Side-chain changes in a minibinder against a Rhodospirillales cupin

The starting design is a 68-residue minibinder that lays two helices against a mostly loop-built surface of its target, a cupin from a Rhodospirillales bacterium. All structures and effects described here come from computational prediction, not measurement.

Target sequence: MIGDFNEIDIEGGWETPEGYPPTVGSKILSGGLDEANRTGRCTLLMRYLPGTDDPRVLSHDFFEEVWVLDGEMDWLDADGGIVQHIPKNSYVCRPPHVPHGPFRSKTGCLILVNFYYADEGE

Starting design: SELEELIEIYREILKELEEFAQEVQAEEAASGEGDEELKELYKAVISVMQEVGRAFIEALREAEEEQQ

Modelled complex:
Amino acid sequence: MIGDFNEIDIEGGWETPEGYPPTVGSKILSGGLDEANRTGRCTLLMRYLPGTDDPRVLSHDFFEEVWVLDGEMDWLDADGGIVQHIPKNSYVCRPPHVPHGPFRSKTGCLILVNFYYADEGE
Amino acid sequence: SELEELIEIYREILKELEEFAQEVQAEEAASGEGDEELKELYKAVISVMQEVGRAFIEALREAEEEQQ
Repeated sequence: MIGDFNEIDIEGGWETPEGYPPTVGSKILSGGLDEANRTGRCTLLMRYLPGTDDPRVLSHDFFEEVWVLDGEMDWLDADGGIVQHIPKNSYVCRPPHVPHGPFRSKTGCLILVNFYYADEGE
Repeated sequence: SELEELIEIYREILKELEEFAQEVQAEEAASGEGDEELKELYKAVISVMQEVGRAFIEALREAEEEQQ
């Protein structure tokens, strides 16, 4: 999907990423990561079906930017209380190793995600 | 710098906590339904990860401001 505008079929072609609940799907829009060599970038869509619950707290050794295109999600504390409600048009940039989660989406959401390795300054 | 050293300390702590959280979650899955001690341990671990994570973010923000 480089160079031209493309219509994205948001109704199908979703694949559940490893370790995610089956209610979460993703599709790569462009690029890819090479985690072994710590290079690359990718842009992907993730779709959370209504009722998605992901109890994990995770981090990555690359940057992650997220934009909520539609719907909503909640960031939770350990007891399931809402730390932050995350509506449509919310944005975050997570530098490497910043932990994230747990998350829940009662009504479902569609998010745009960008992963990338960047040189660290001295 | 003291700030850069602090950031690295938080990074190492968060890596250790994530590894431990994964071990607890795997043990909980293997033990089957109803191991309440492992469930409470997991909650405690992720609660600490969230607290240390907030401190890590604040340190990162401070470092970014110093570089403007």

On binder helix 1, Arg11 and Lys15 rest against target His97, Leu14 meets target Pro99, and Glu18 lies against target Leu58 and hydrogen bonds to target Ser59. On helix 2, Tyr42 and Gln50 hydrogen bond to the target backbone, Lys43 touches target Ala78, and Ile46 and Met49 share target Val57. Further along, binder Phe56, Ile57 and Leu60 cover the target loop from Pro95 to Val98. Each mutant is built on, and compared with, the best design so far, called the incumbent.

The first change, Gln25Glu, replaces a helix 1 glutamine that only grazes target Pro55 and Arg56. Carrying it, the binder is predicted to interact far more weakly than the incumbent. No reliable pose emerges. The added negative charge may be unwelcome despite the nearby arginine, but such sparse contacts do not explain the loss.

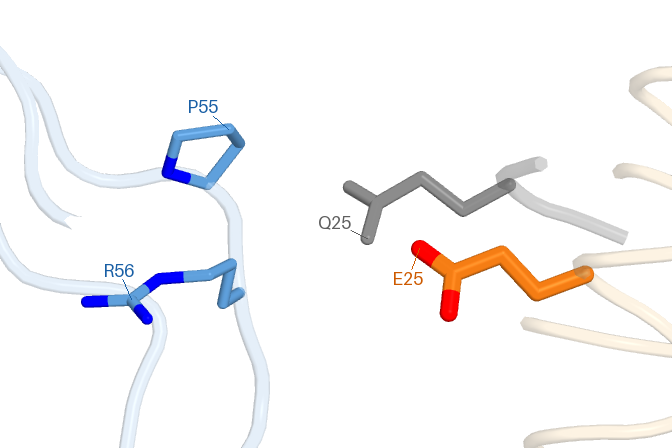
Gln25Glu beside target Pro55 and Arg56, with the old side chain gray, the new one orange and target residues blue. Dashes in these pictures mark polar contacts in a single prediction; the description keeps to bonds found in a majority of the models.

Lys15Ser shortens a helix 1 side chain that leans on target His97. It makes predicted binding essentially no different, and the incumbent stays. Serine has no lasting contact with the target, which suggests that the lysine contributes little overall.

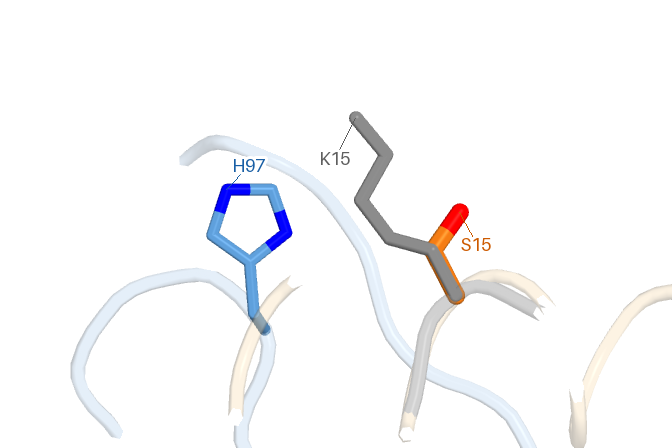
Lys15Ser near target His97.

Leu14Phe puts an aromatic ring where leucine meets target Pro99. Modelled engagement is reduced relative to the incumbent. The mutant cannot be placed with confidence, perhaps because the ring is too bulky for the space leucine fills.

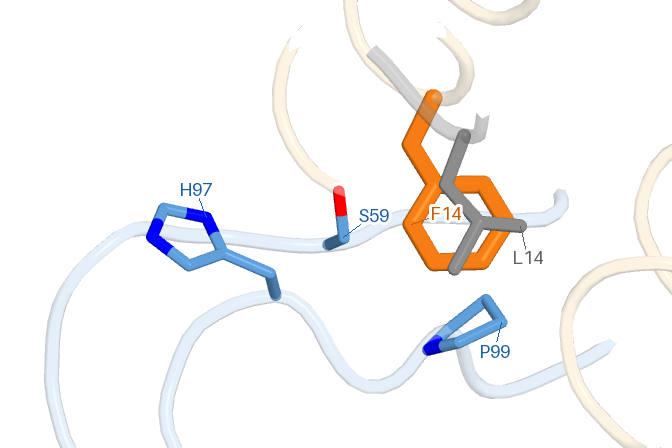
Leu14Phe with target Ser59, His97 and Pro99.

Arg11Lys + Glu18Asp + Phe56Glu alters the arginine on target His97, the glutamate on target Leu58 and Ser59, and the phenylalanine on target His97 and Val98. Introducing these changes is expected to lower binding greatly. No dependable pose results. Shortened reach on helix 1 or a charge against the nonpolar valine could be responsible, but their effects cannot be separated.

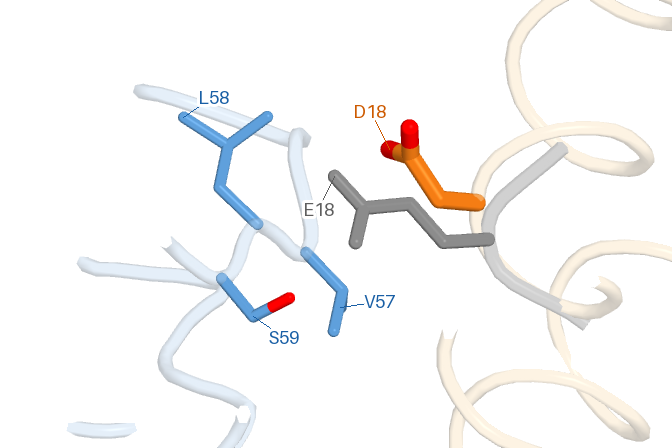
Glu18Asp, laid onto the earlier design's pose, with target Val57, Leu58 and Ser59.

Leu60Ile moves the branch point of the helix 2 residue touching target Pro95. Predicted binding is on par with that of the incumbent, which is retained. Isoleucine keeps the proline contact, and binder Glu18 gains packing against target Ser59. Either nonpolar shape appears to serve.

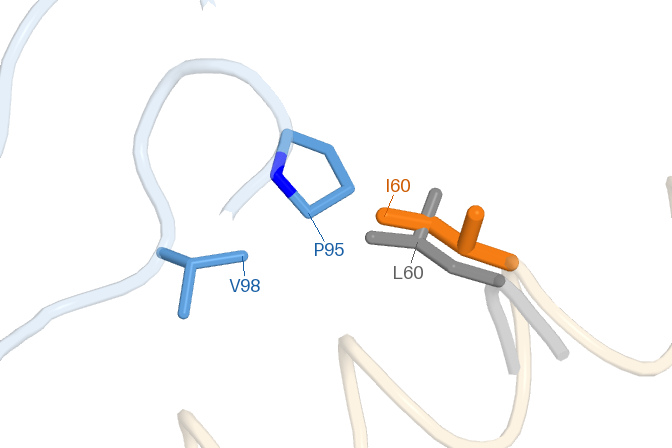
Leu60Ile with target Pro95 and Val98.

Ile57Pro replaces a helix 2 residue that lies against target Val98. With proline there, the modelled interaction is far weaker than the incumbent's. No convincing complex forms. Proline lacks the backbone NH needed for helical hydrogen bonding, so it probably distorts this stretch of helix.

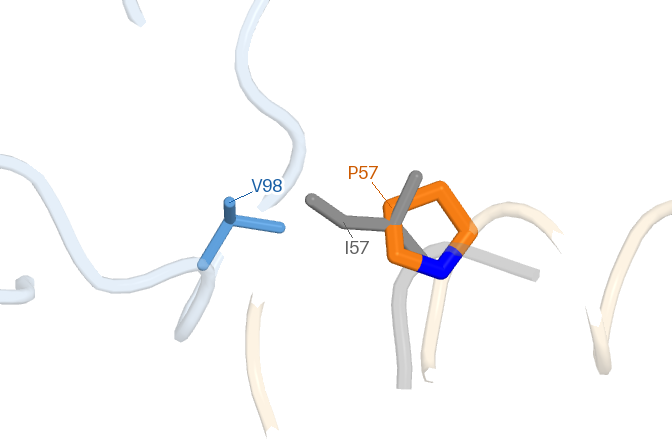
Ile57Pro beside target Val98.

Leu60Met offers target Pro95 a longer, more flexible partner than leucine. It leaves computed binding about the same and is not kept. Methionine still covers the proline, while binder Glu18 adds packing on target Ser59 and binder Tyr42 a hydrogen bond to the backbone of target Val57. Position 60 again seems tolerant of different nonpolar shapes.

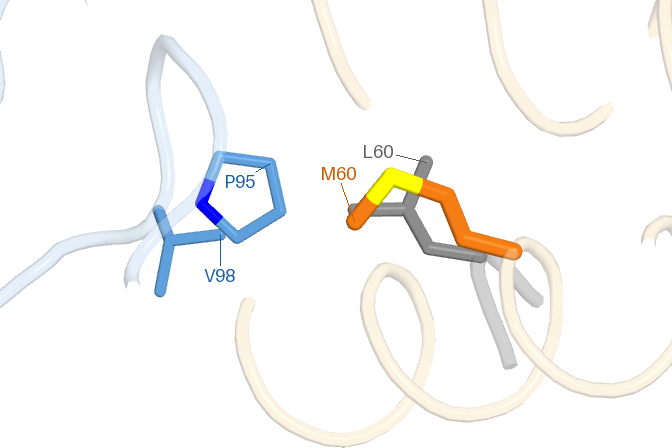
Leu60Met with target Pro95 and Val98.

Lys15Ile exchanges the lysine on target His97 for a branched hydrophobic residue. Predicted engagement improves, and this mutant becomes the incumbent. Isoleucine holds the histidine contact, and binder Glu18 and Tyr42 gain the same contacts as with Leu60Met. Since those brought no clear benefit there, the likelier cause is firmer nonpolar cover for the histidine ring than flexible lysine or small serine provides.

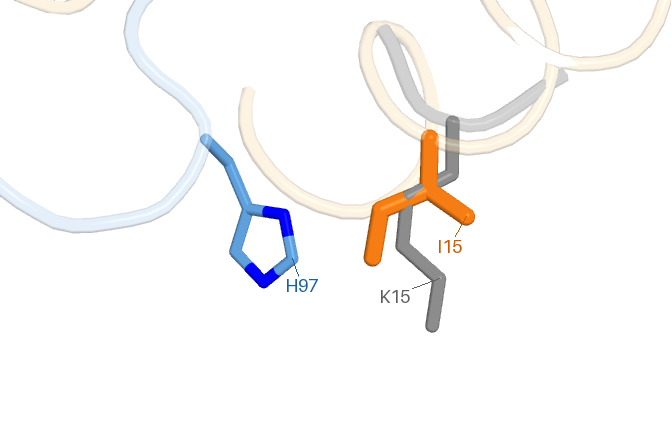
Lys15Ile near target His97.

Tyr42His puts a smaller ring where the helix 2 tyrosine hydrogen bonds to the backbone of target Pro55 and Val57. Introducing it raises predicted binding greatly, and it is carried forward with Ile15. Histidine both bonds to the backbone of target Pro55 and rests against that residue. Binder Gln25 now lies along target Arg56 and takes over the bond to target Val57. Binder Leu14 reaches target His97, while binder Glu18 loses its contacts with target Leu58 and the Ser59 backbone. The smaller ring may give Gln25 room to engage the loop.

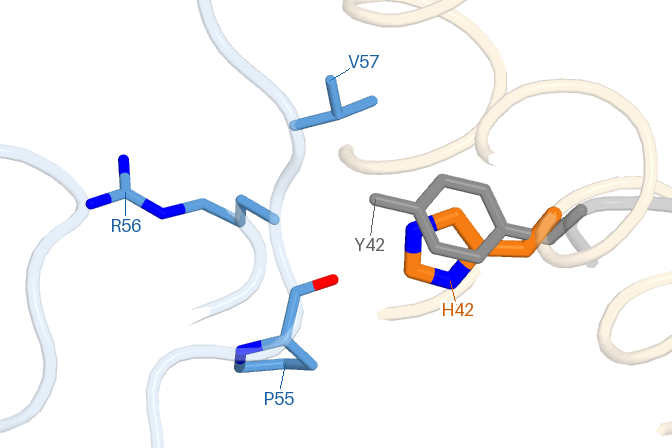
Tyr42His with target Pro55, Arg56 and Val57.

Ser47Thr adds a methyl group to a helix 2 residue that just brushes target Ala78. Binding is expected to match that of the incumbent, which stands. Threonine makes equally little contact, consistent with a position on the rim of the interface.

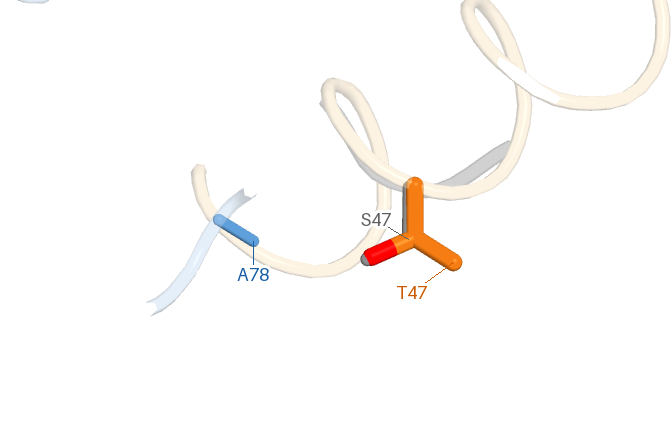
Ser47Thr near target Ala78.

Glu18Met + Phe56Tyr + Ile57Val changes the glutamate bonded to target Ser59 and two helix 2 residues resting on target Val98. Carrying all three, the binder forms a stronger predicted interaction and becomes the incumbent. Met18 spreads across target Val57, Leu58 and Ser59. Binder Tyr56 and Val57 both stay on target Val98, and the tyrosine adds a hydrogen bond to the backbone of target Pro96. Binder Leu14 lets go of target His97, as does binder His42 of target Pro55. The broader packing and the new bond plausibly outweigh these losses, although this mutant isolates neither.

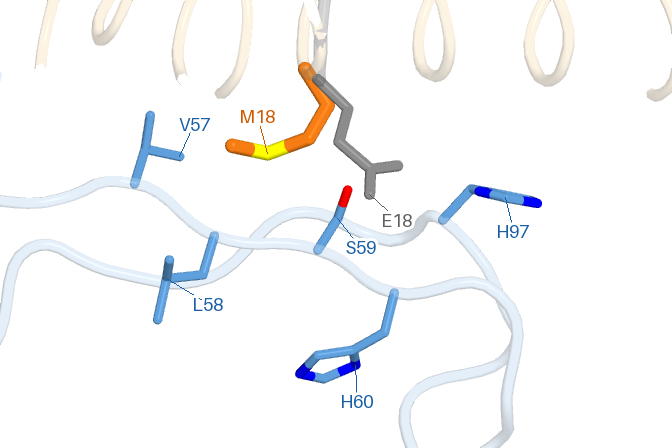
Glu18Met with target Val57, Leu58, Ser59, His60 and His97.

Leu14Lys brings a charge to the helix 1 position against target Pro99. It makes modelled binding far weaker. The binder finds no well-defined pose, possibly because burying lysine's charge is costly. Together with the phenylalanine result, this suggests a site suited to a medium-sized aliphatic residue.

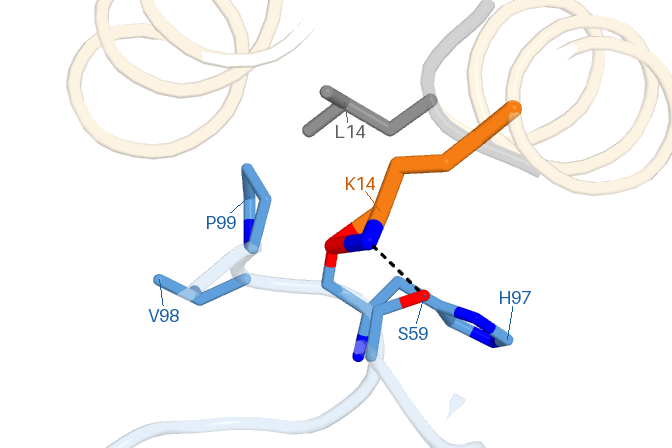
Leu14Lys with target Ser59, His97, Val98 and Pro99.

Lys43Met removes the charge from a helix 2 residue that, in the incumbent, touches target Ala78 and forms a salt bridge with target Asp79. Computed engagement falls sharply. No trustworthy pose is available, but methionine approximates lysine's shape and cannot pair with aspartate, so the missing charge is the likely cause.

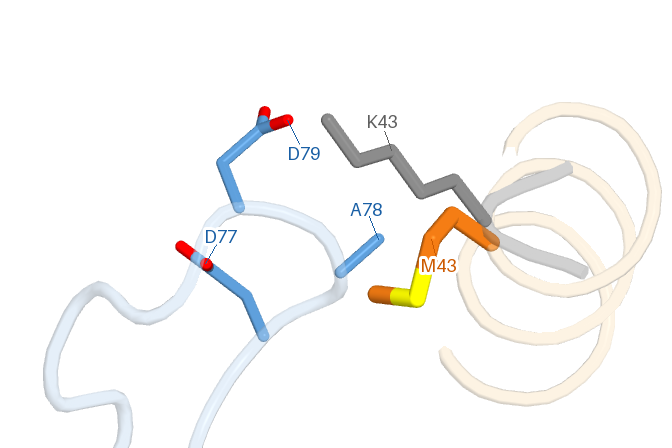
Lys43Met, laid onto the earlier design's pose, with target Asp77, Ala78 and Asp79.

Met18Gln places an amide where methionine spans target Val57, Leu58 and Ser59. Introducing it is predicted to lower binding. Glutamine keeps the latter two contacts and hydrogen bonds to both backbone and side chain of target Ser59, but loses target Val57. Nonpolar coverage here appears to be worth more than polar bonds, which must compete with water.

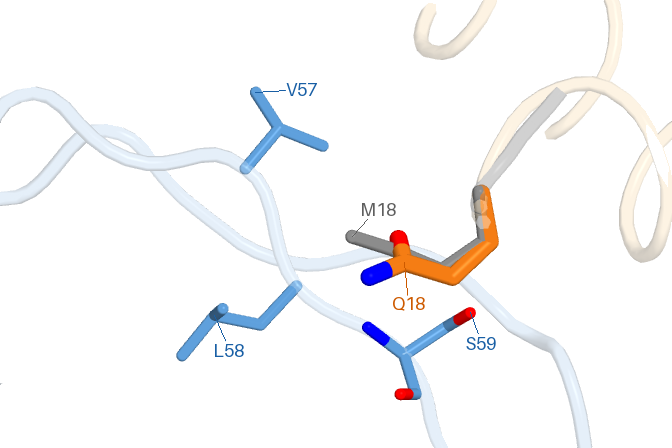
Met18Gln with target Val57, Leu58 and Ser59.

Ser47Val swaps the serine skimming target Ala78 for a nonpolar residue. Modelled binding is level with that of the incumbent, so serine stays. Valine also scarcely reaches the alanine, again suggesting a peripheral position. Elsewhere, binder His42 regains its bond and packing with target Pro55, and binder Met18 slips off target Val57.

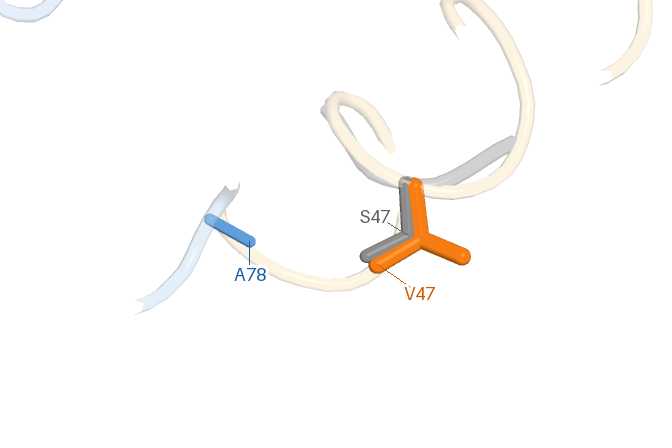
Ser47Val near target Ala78.

Gln25Met removes the amide from the residue that lies along target Arg56 and bonds to the backbone of target Val57. The resulting interaction is predicted to be far weaker than the incumbent's. Methionine stays against the arginine but makes no hydrogen bond, while binder Met49 loses target Pro99 and binder Gln50 loses target Trp75. The amide's bond may therefore help seat the whole binder.

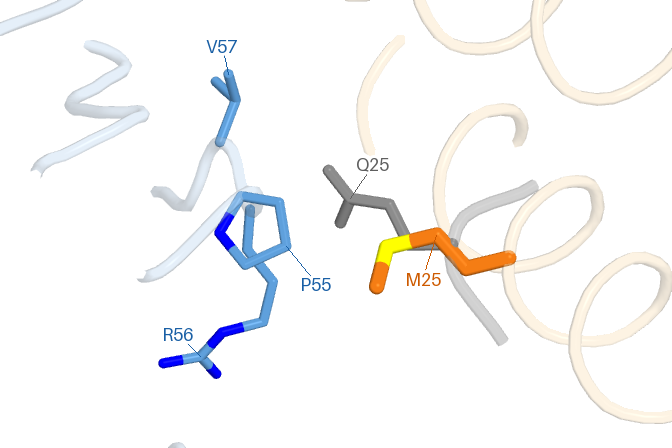
Gln25Met with target Pro55, Arg56 and Val57.

Ile9Arg + Phe20Glu + Gln25Asp charges two helix 1 positions without stable target contacts and replaces the same glutamine on target Arg56 and Val57. The combination makes predicted binding weaker. Arg9 and Glu20 form no lasting contacts, and Asp25 only grazes target Arg56, with no backbone bond. Binder His42 recovers its contacts with target Pro55, while binder Met49 loses target Pro99. Aspartate's short side chain, which lacks a hydrogen bond donor, is a plausible cause, but the other changes could also unsettle the helices.

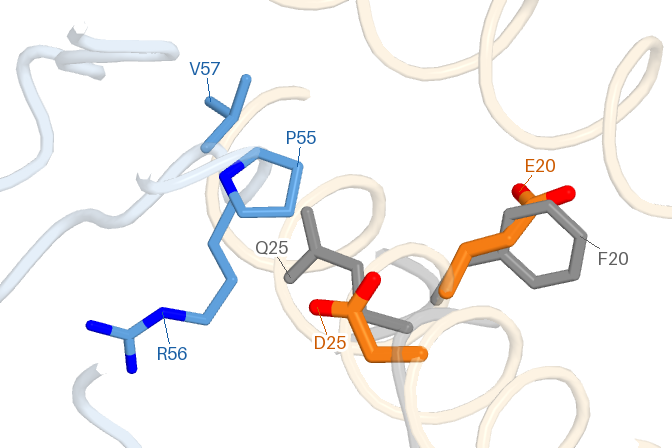
Gln25Asp and Phe20Glu with target Pro55, Arg56 and Val57.

The best design overall carries Lys15Ile + Glu18Met + Tyr42His + Phe56Tyr + Ile57Val. Its interface is confidently modelled, and it is predicted to bind far better than the starting design.

Final design: SELEELIEIYREILIELMEFAQEVQAEEAASGEGDEELKELHKAVISVMQEVGRAYVEALREAEEEQQ

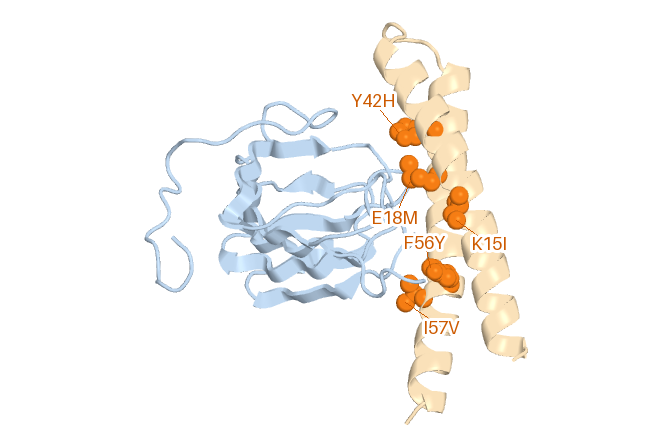
The whole final complex, with the target pale blue, the binder pale orange and side chains that differ from the start as orange spheres.

Against this target, the predictions favor nonpolar cover for the loops, held by a few polar anchors. On helix 1, that means leucine at 14 for target Pro99, isoleucine at 15 for target His97, methionine at 18 for target Val57 to Ser59, and glutamine at 25 for the backbone of target Val57. On helix 2, they favor lysine at 43 opposite target Asp79, and histidine over tyrosine at 42, although its direct contacts come and go. Binder Tyr56 and Val57 fit against target Val98 but are supported only as part of a combined change. Binder Ile46, Met49 and Gln50 also carry the interface and are never varied, while Arg11, on target His97, is never varied alone. Position 60 accepts leucine, isoleucine or methionine, and position 47 is indifferent to the small residues tried. The predictions argue against an aromatic ring or a positive charge at 14, glutamine in place of methionine at 18, loss of the amide at 25 or the charge at 43, and proline at 57.